# Side-chain requirements for a minibinder against a bacterial nucleotidyl transferase domain

The target is a bacterial protein containing a polymerase nucleotidyl transferase domain. Its site combines a helical face, bearing aromatic, small and acidic side chains, with neighboring strands and loops. All structures and effects on binding come from computation, and none has been measured.

Target sequence: MKNRYDRFLTDKERKGLQLFSHQLRQLLGDELQEIELFGSKVRGDSDQESDIDILIIVKSKDWRIHEEICGLAADINLDYDCNISPVIYSQEEYGKNRYFRTLFIQYIEREGIPL

Starting minibinder: MEKEIAKEMVRLLILVIILEVYGVDEEEKDEAADELLELFIEAKRKGYDLERIFRLVKRQAARQVKQYRIRRGFRKLFKLLKKIKKEAQEIVES

Binder helix 1 runs along the target from W63 to D79, while helix 3 covers part of that face and reaches the target strand from I84 to I88. Each design modifies the template, meaning the best design so far. Residues below belong to the binder unless marked as the target's.

## Helix 1 and the target's helical face

A6→V + I14→Y is predicted to destabilize the complex greatly. V6 moves closer to target L78, and Y14 adds target A74 to its contact with target C70, but L56 and Q60 lose packing. The bulkier pair may displace helix 3.

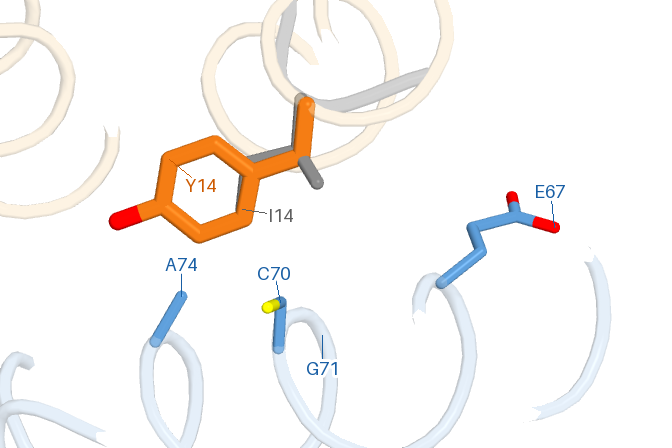
I14→Y beside target C70, G71 and A74, with the old side chain gray, the new one orange and target residues blue. Each close-up shows one of several predicted models, with close polar atoms joined by dashes; only those that persist from model to model count as bonds in the text.

With Y22→W + D25→N, predicted affinity rises, and this design becomes the template. W22 gives up tyrosine's hydrogen bond to target H66 but lies against target K61, D62, W63 and H66, while N25 only grazes target W63. The broader ring is a plausible cause, although the replacements are not tested separately.

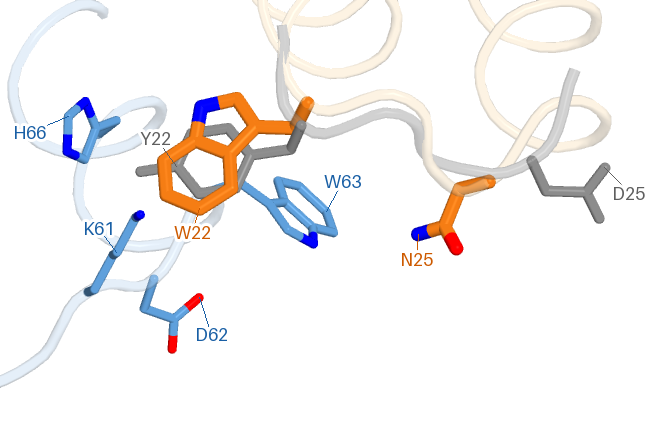
Y22→W + D25→N with target K61, D62, W63 and H66.

I14→R + L19→A + Q60→I is computed to be highly unfavorable. R14 and I60 touch additional residues, but A19 no longer reaches target W63, and I60 cannot hydrogen-bond to target N77. R11 also loses its salt bridge to target D75, so the new packing apparently fails to compensate.

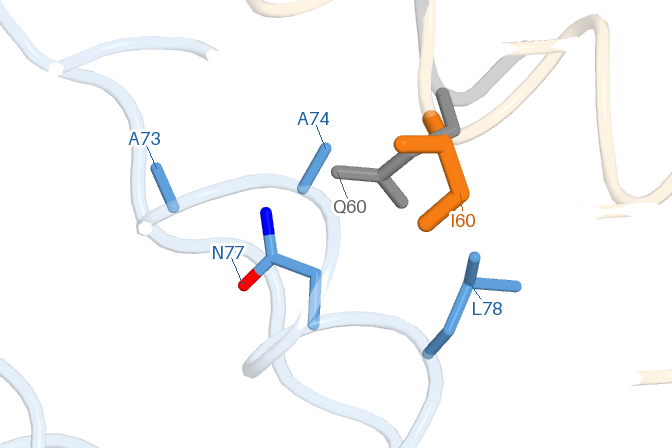
Q60→I with target A73, A74, N77 and L78.

The L15→K + L19→I design is predicted to bind far worse. Both leucines rest on target W63 in the template, and L15 also meets target E67. The variant has no reliably modelled placement, so its contacts cannot explain the result.

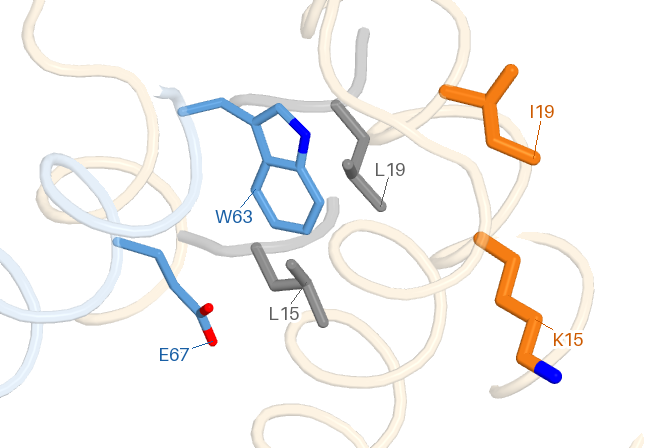
L15→K + L19→I, overlaid on the template's pose, with target W63 and E67.

Predicted affinity falls steeply with R11→L + I14→D + V24→R, and the binding geometry is again uncertain. Leucine cannot reproduce R11's salt bridge to target D75 or its hydrogen bond to the target G71 backbone. Aspartate puts a charge where I14 covered target C70. Either could contribute.

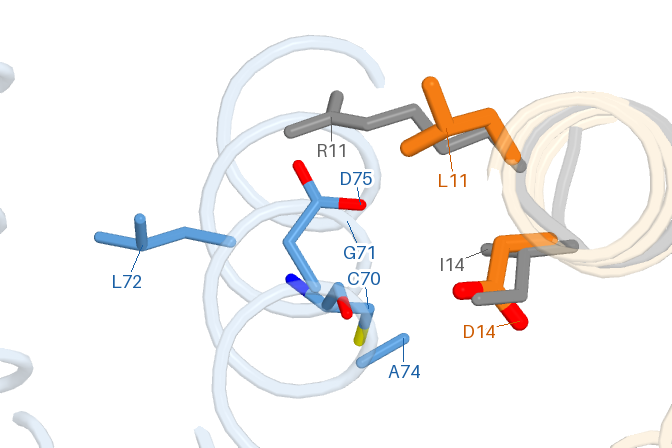
R11→L + I14→D, overlaid on the template's pose, with target C70, G71 and D75.

## The strand edge and the acidic patches

L56→K + Q67→L is expected to hurt binding. Position 56 loses contact with target L78. L67 still sits against target V87 and I88 but lacks the amide that bonded to the latter's backbone, suggesting that this strand edge prefers a polar partner.

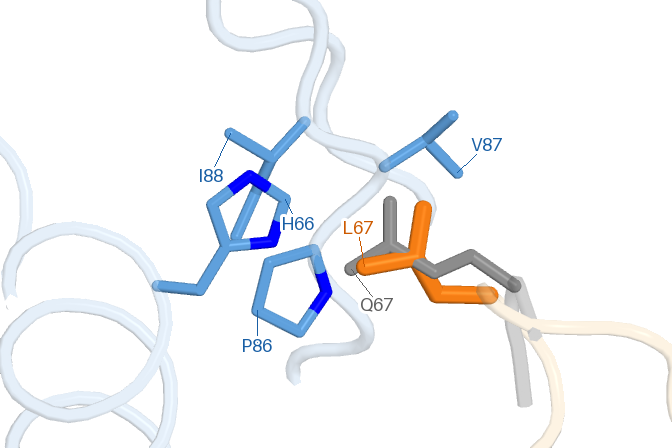
Q67→L with target P86, V87 and I88.

R11→H + R63→S + Y68→T is predicted to destabilize the complex severely. H11 holds target D75 through a hydrogen bond in place of a salt bridge. Serine is too short for R63's links to target D51 and N83, and T68 leaves target H66. The penalty cannot be divided among these losses.

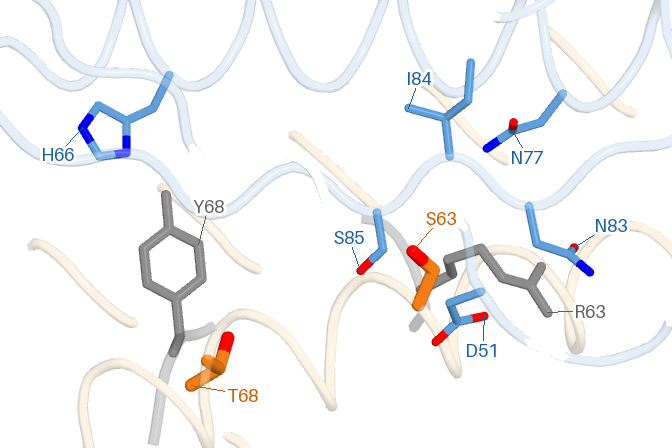
R63→S + Y68→T with target D51, H66, N83 and S85.

K7→L + E28→L is computed to be unfavorable. L7 retains packing against target D75 and L78 but forfeits the salt bridge to target D79, which K3 takes up. Position 28 loses only a marginal contact with target W63, so the missing charge at position 7 is a reasonable suspect.

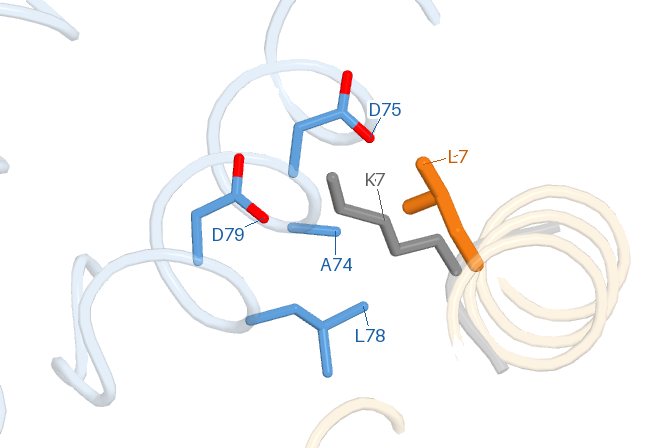
K7→L with target D75, L78 and D79.

## The surface from target W63 to L78

The L15→K + L56→K + G73→S design is predicted to bind better and becomes the template. K15 leaves target W63 but stays against target E67, K56 lies on target L78, and S73 makes no lasting contact. K66 regains a hydrogen bond to target S85.

Added positive charge may suit this acidic face, but neither new lysine forms a salt bridge, and the contacts do not settle the cause. Both appeared earlier in unfavorable designs, so the accompanying replacements evidently matter.

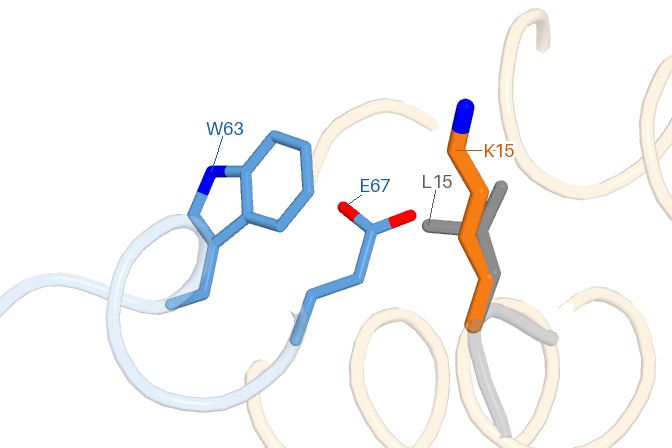
L15→K with target W63 and E67.

With N25→T + E28→R + Q60→R, predicted affinity drops sharply. R60 abandons target A74 and N77 for new partners, including a salt bridge to target D81, while R63 and Q64 lose packing. R28 approaches the like charge of target R64. Repulsion and a disturbed helix 3 may outweigh the new bonds.

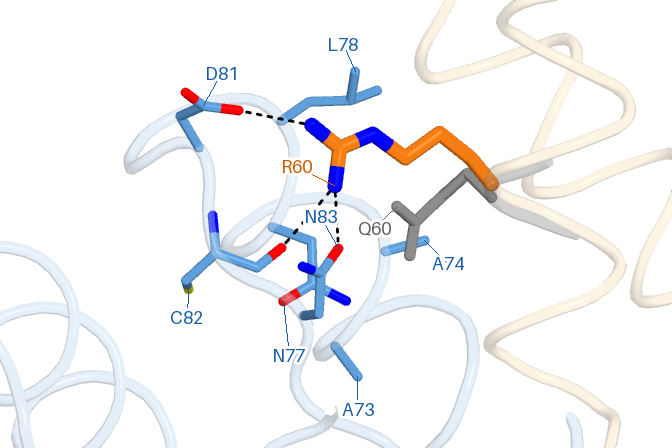
Q60→R with target A74, N77, L78, D81 and N83.

R11→F + Q60→E + Q67→D is expected to hurt binding badly, and no dependable arrangement of the complex emerges. The design alters three hydrogen-bonding residues, removing a positive charge and adding two negative ones, which probably suits the acidic site poorly.

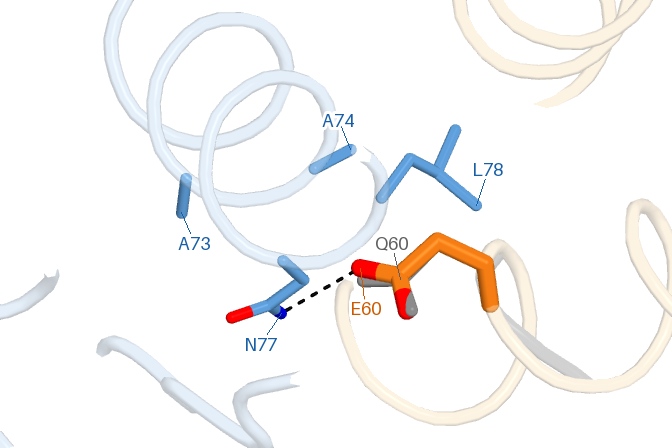
Q60→E with target A73, A74, N77 and L78.

A large loss of affinity is predicted for I18→A + R75→K. K75 escapes the like-charge contact with target K61, but alanine loses all of I18's packing against target W63, H66 and E67. A gap at this hydrophobic contact is the likelier cause.

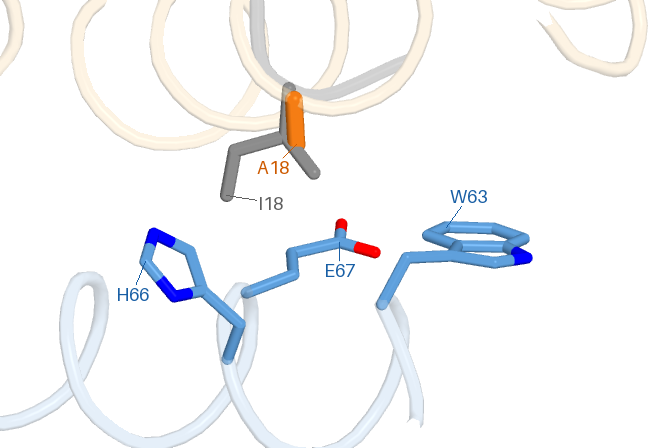
I18→A with target W63, H66 and E67.

R11→N + K15→R is predicted to destabilize the complex. R15 gains a salt bridge to target E67, whereas N11 keeps only a hydrogen bond to target D75 and releases target G71. The new ion pair seems worth less than arginine's contacts at position 11.

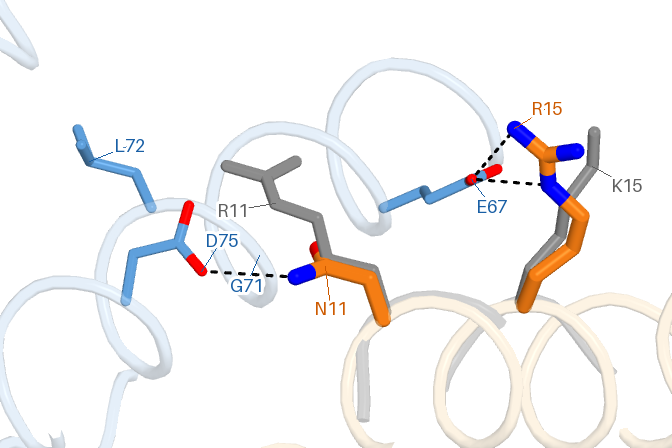
R11→N + K15→R with target E67, G71 and D75.

## The aromatic patch and the polar contacts of helix 3

For W22→F + K82→L, predicted affinity falls. F22 touches the same target residues as tryptophan, and position 82 stays off the interface, so their contacts offer no clear explanation. The smaller ring may cover less surface, and R71 also loses its hydrogen bond to the target I88 backbone.

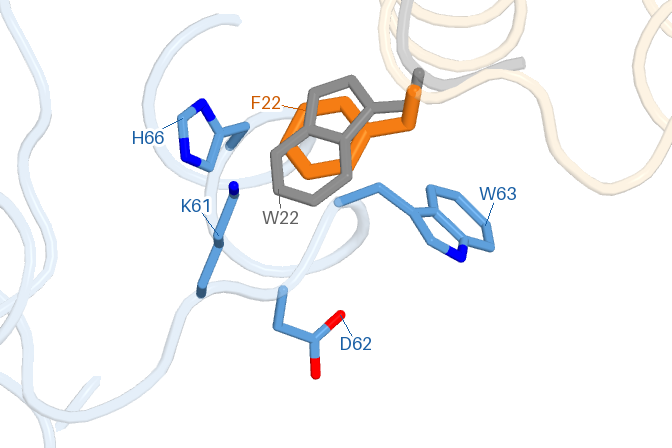
W22→F with target K61, D62, W63 and H66.

W22→Q + R63→T + Y68→H is computed to be strongly unfavorable. Q22 retains only target W63, T63 retains only target S85, and H68 disengages from target H66. Aromatic packing and polar bonds are lost together, and both probably matter.

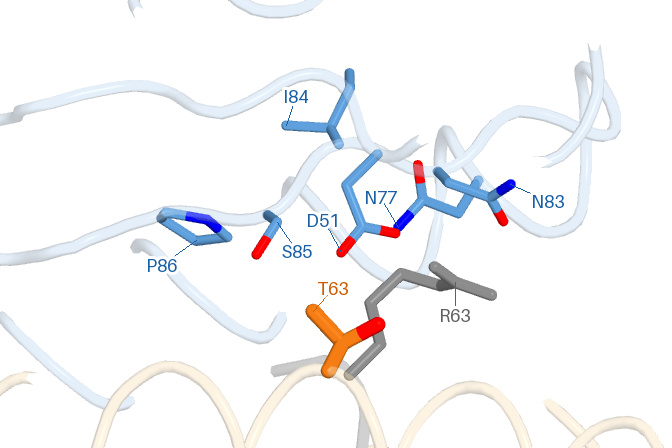
R63→T with target D51, N83 and S85.

The I18→F + R63→Y + F78→H design is predicted to bind much worse. F18 reaches target C70, but W22 loses target K61, D62 and H66, suggesting crowding between the rings. Y63 reduces the salt bridge with target D51 to a hydrogen bond, and H78 gives up packing against target K96 and F100.

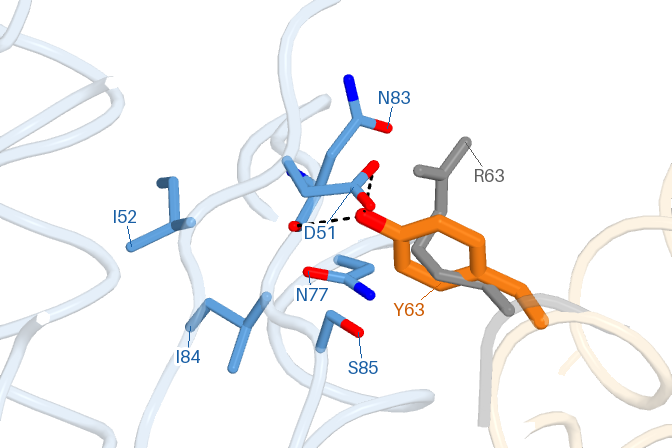
R63→Y with target D51, N83 and S85.

L19→A + K66→L + R71→Y is expected to hurt binding. None of the new side chains holds a steady contact. Position 19 leaves target W63, position 66 loses salt bridges to target D51 and D53, and position 71 loses its bonds to target I88 and E93. This fits a preference for basic residues along helix 3, although A19 may share the cost.

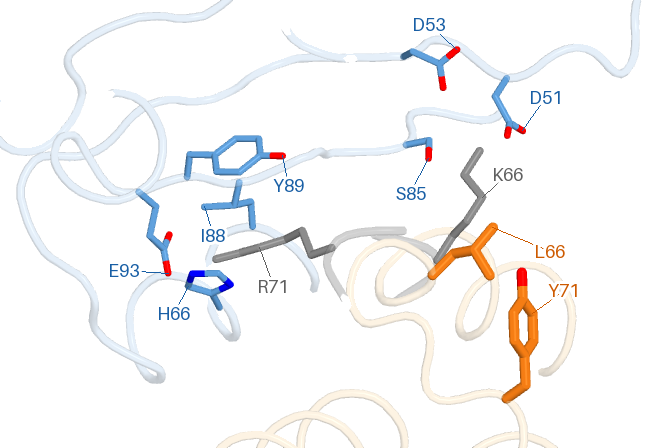
K66→L + R71→Y with target D51, D53, I88 and E93.

## The whole interface

The best design carries L15→K + Y22→W + D25→N + L56→K + G73→S and is predicted to bind far better than the starting minibinder, with a confidently modelled interface.

Final sequence: MEKEIAKEMVRLLIKVIILEVWGVNEEEKDEAADELLELFIEAKRKGYDLERIFRKVKRQAARQVKQYRIRRSFRKLFKLLKKIKKEAQEIVES

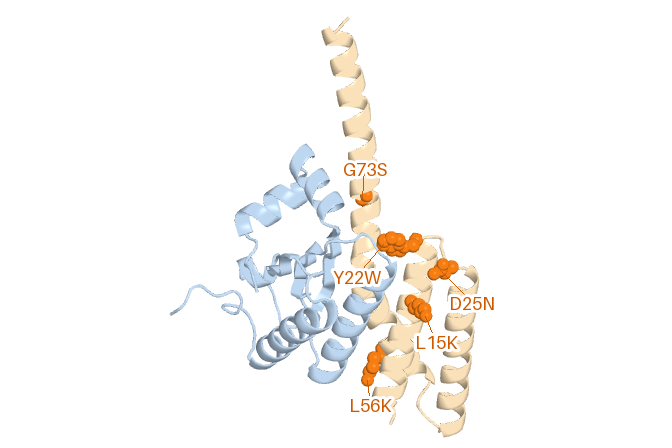
The final complex, with the target pale blue, the binder pale orange and side chains that differ from the start as orange spheres.

The predictions favor closely fitted hydrophobic side chains over target W63, H66 and C70: aliphatic residues at binder positions 14, 18 and 19, tryptophan at 22 and tyrosine at 68. They also favor long basic side chains opposite the target's acids, with K7 facing target D79, R11 facing target D75, R63 facing target D51, K66 facing target D51 and D53, and R71 facing target E93. Glutamines at 60, 64 and 67 supply hydrogen bonds to target N77 and the strand backbone.

Because every design combines replacements, these preferences remain inferences. The predictions argue against acidic residues at 14, 60 or 67, bulky rings at 14 or 18, alanine at 18 or 19, and giving up the arginine at 11 or 63, even when new contacts appear elsewhere.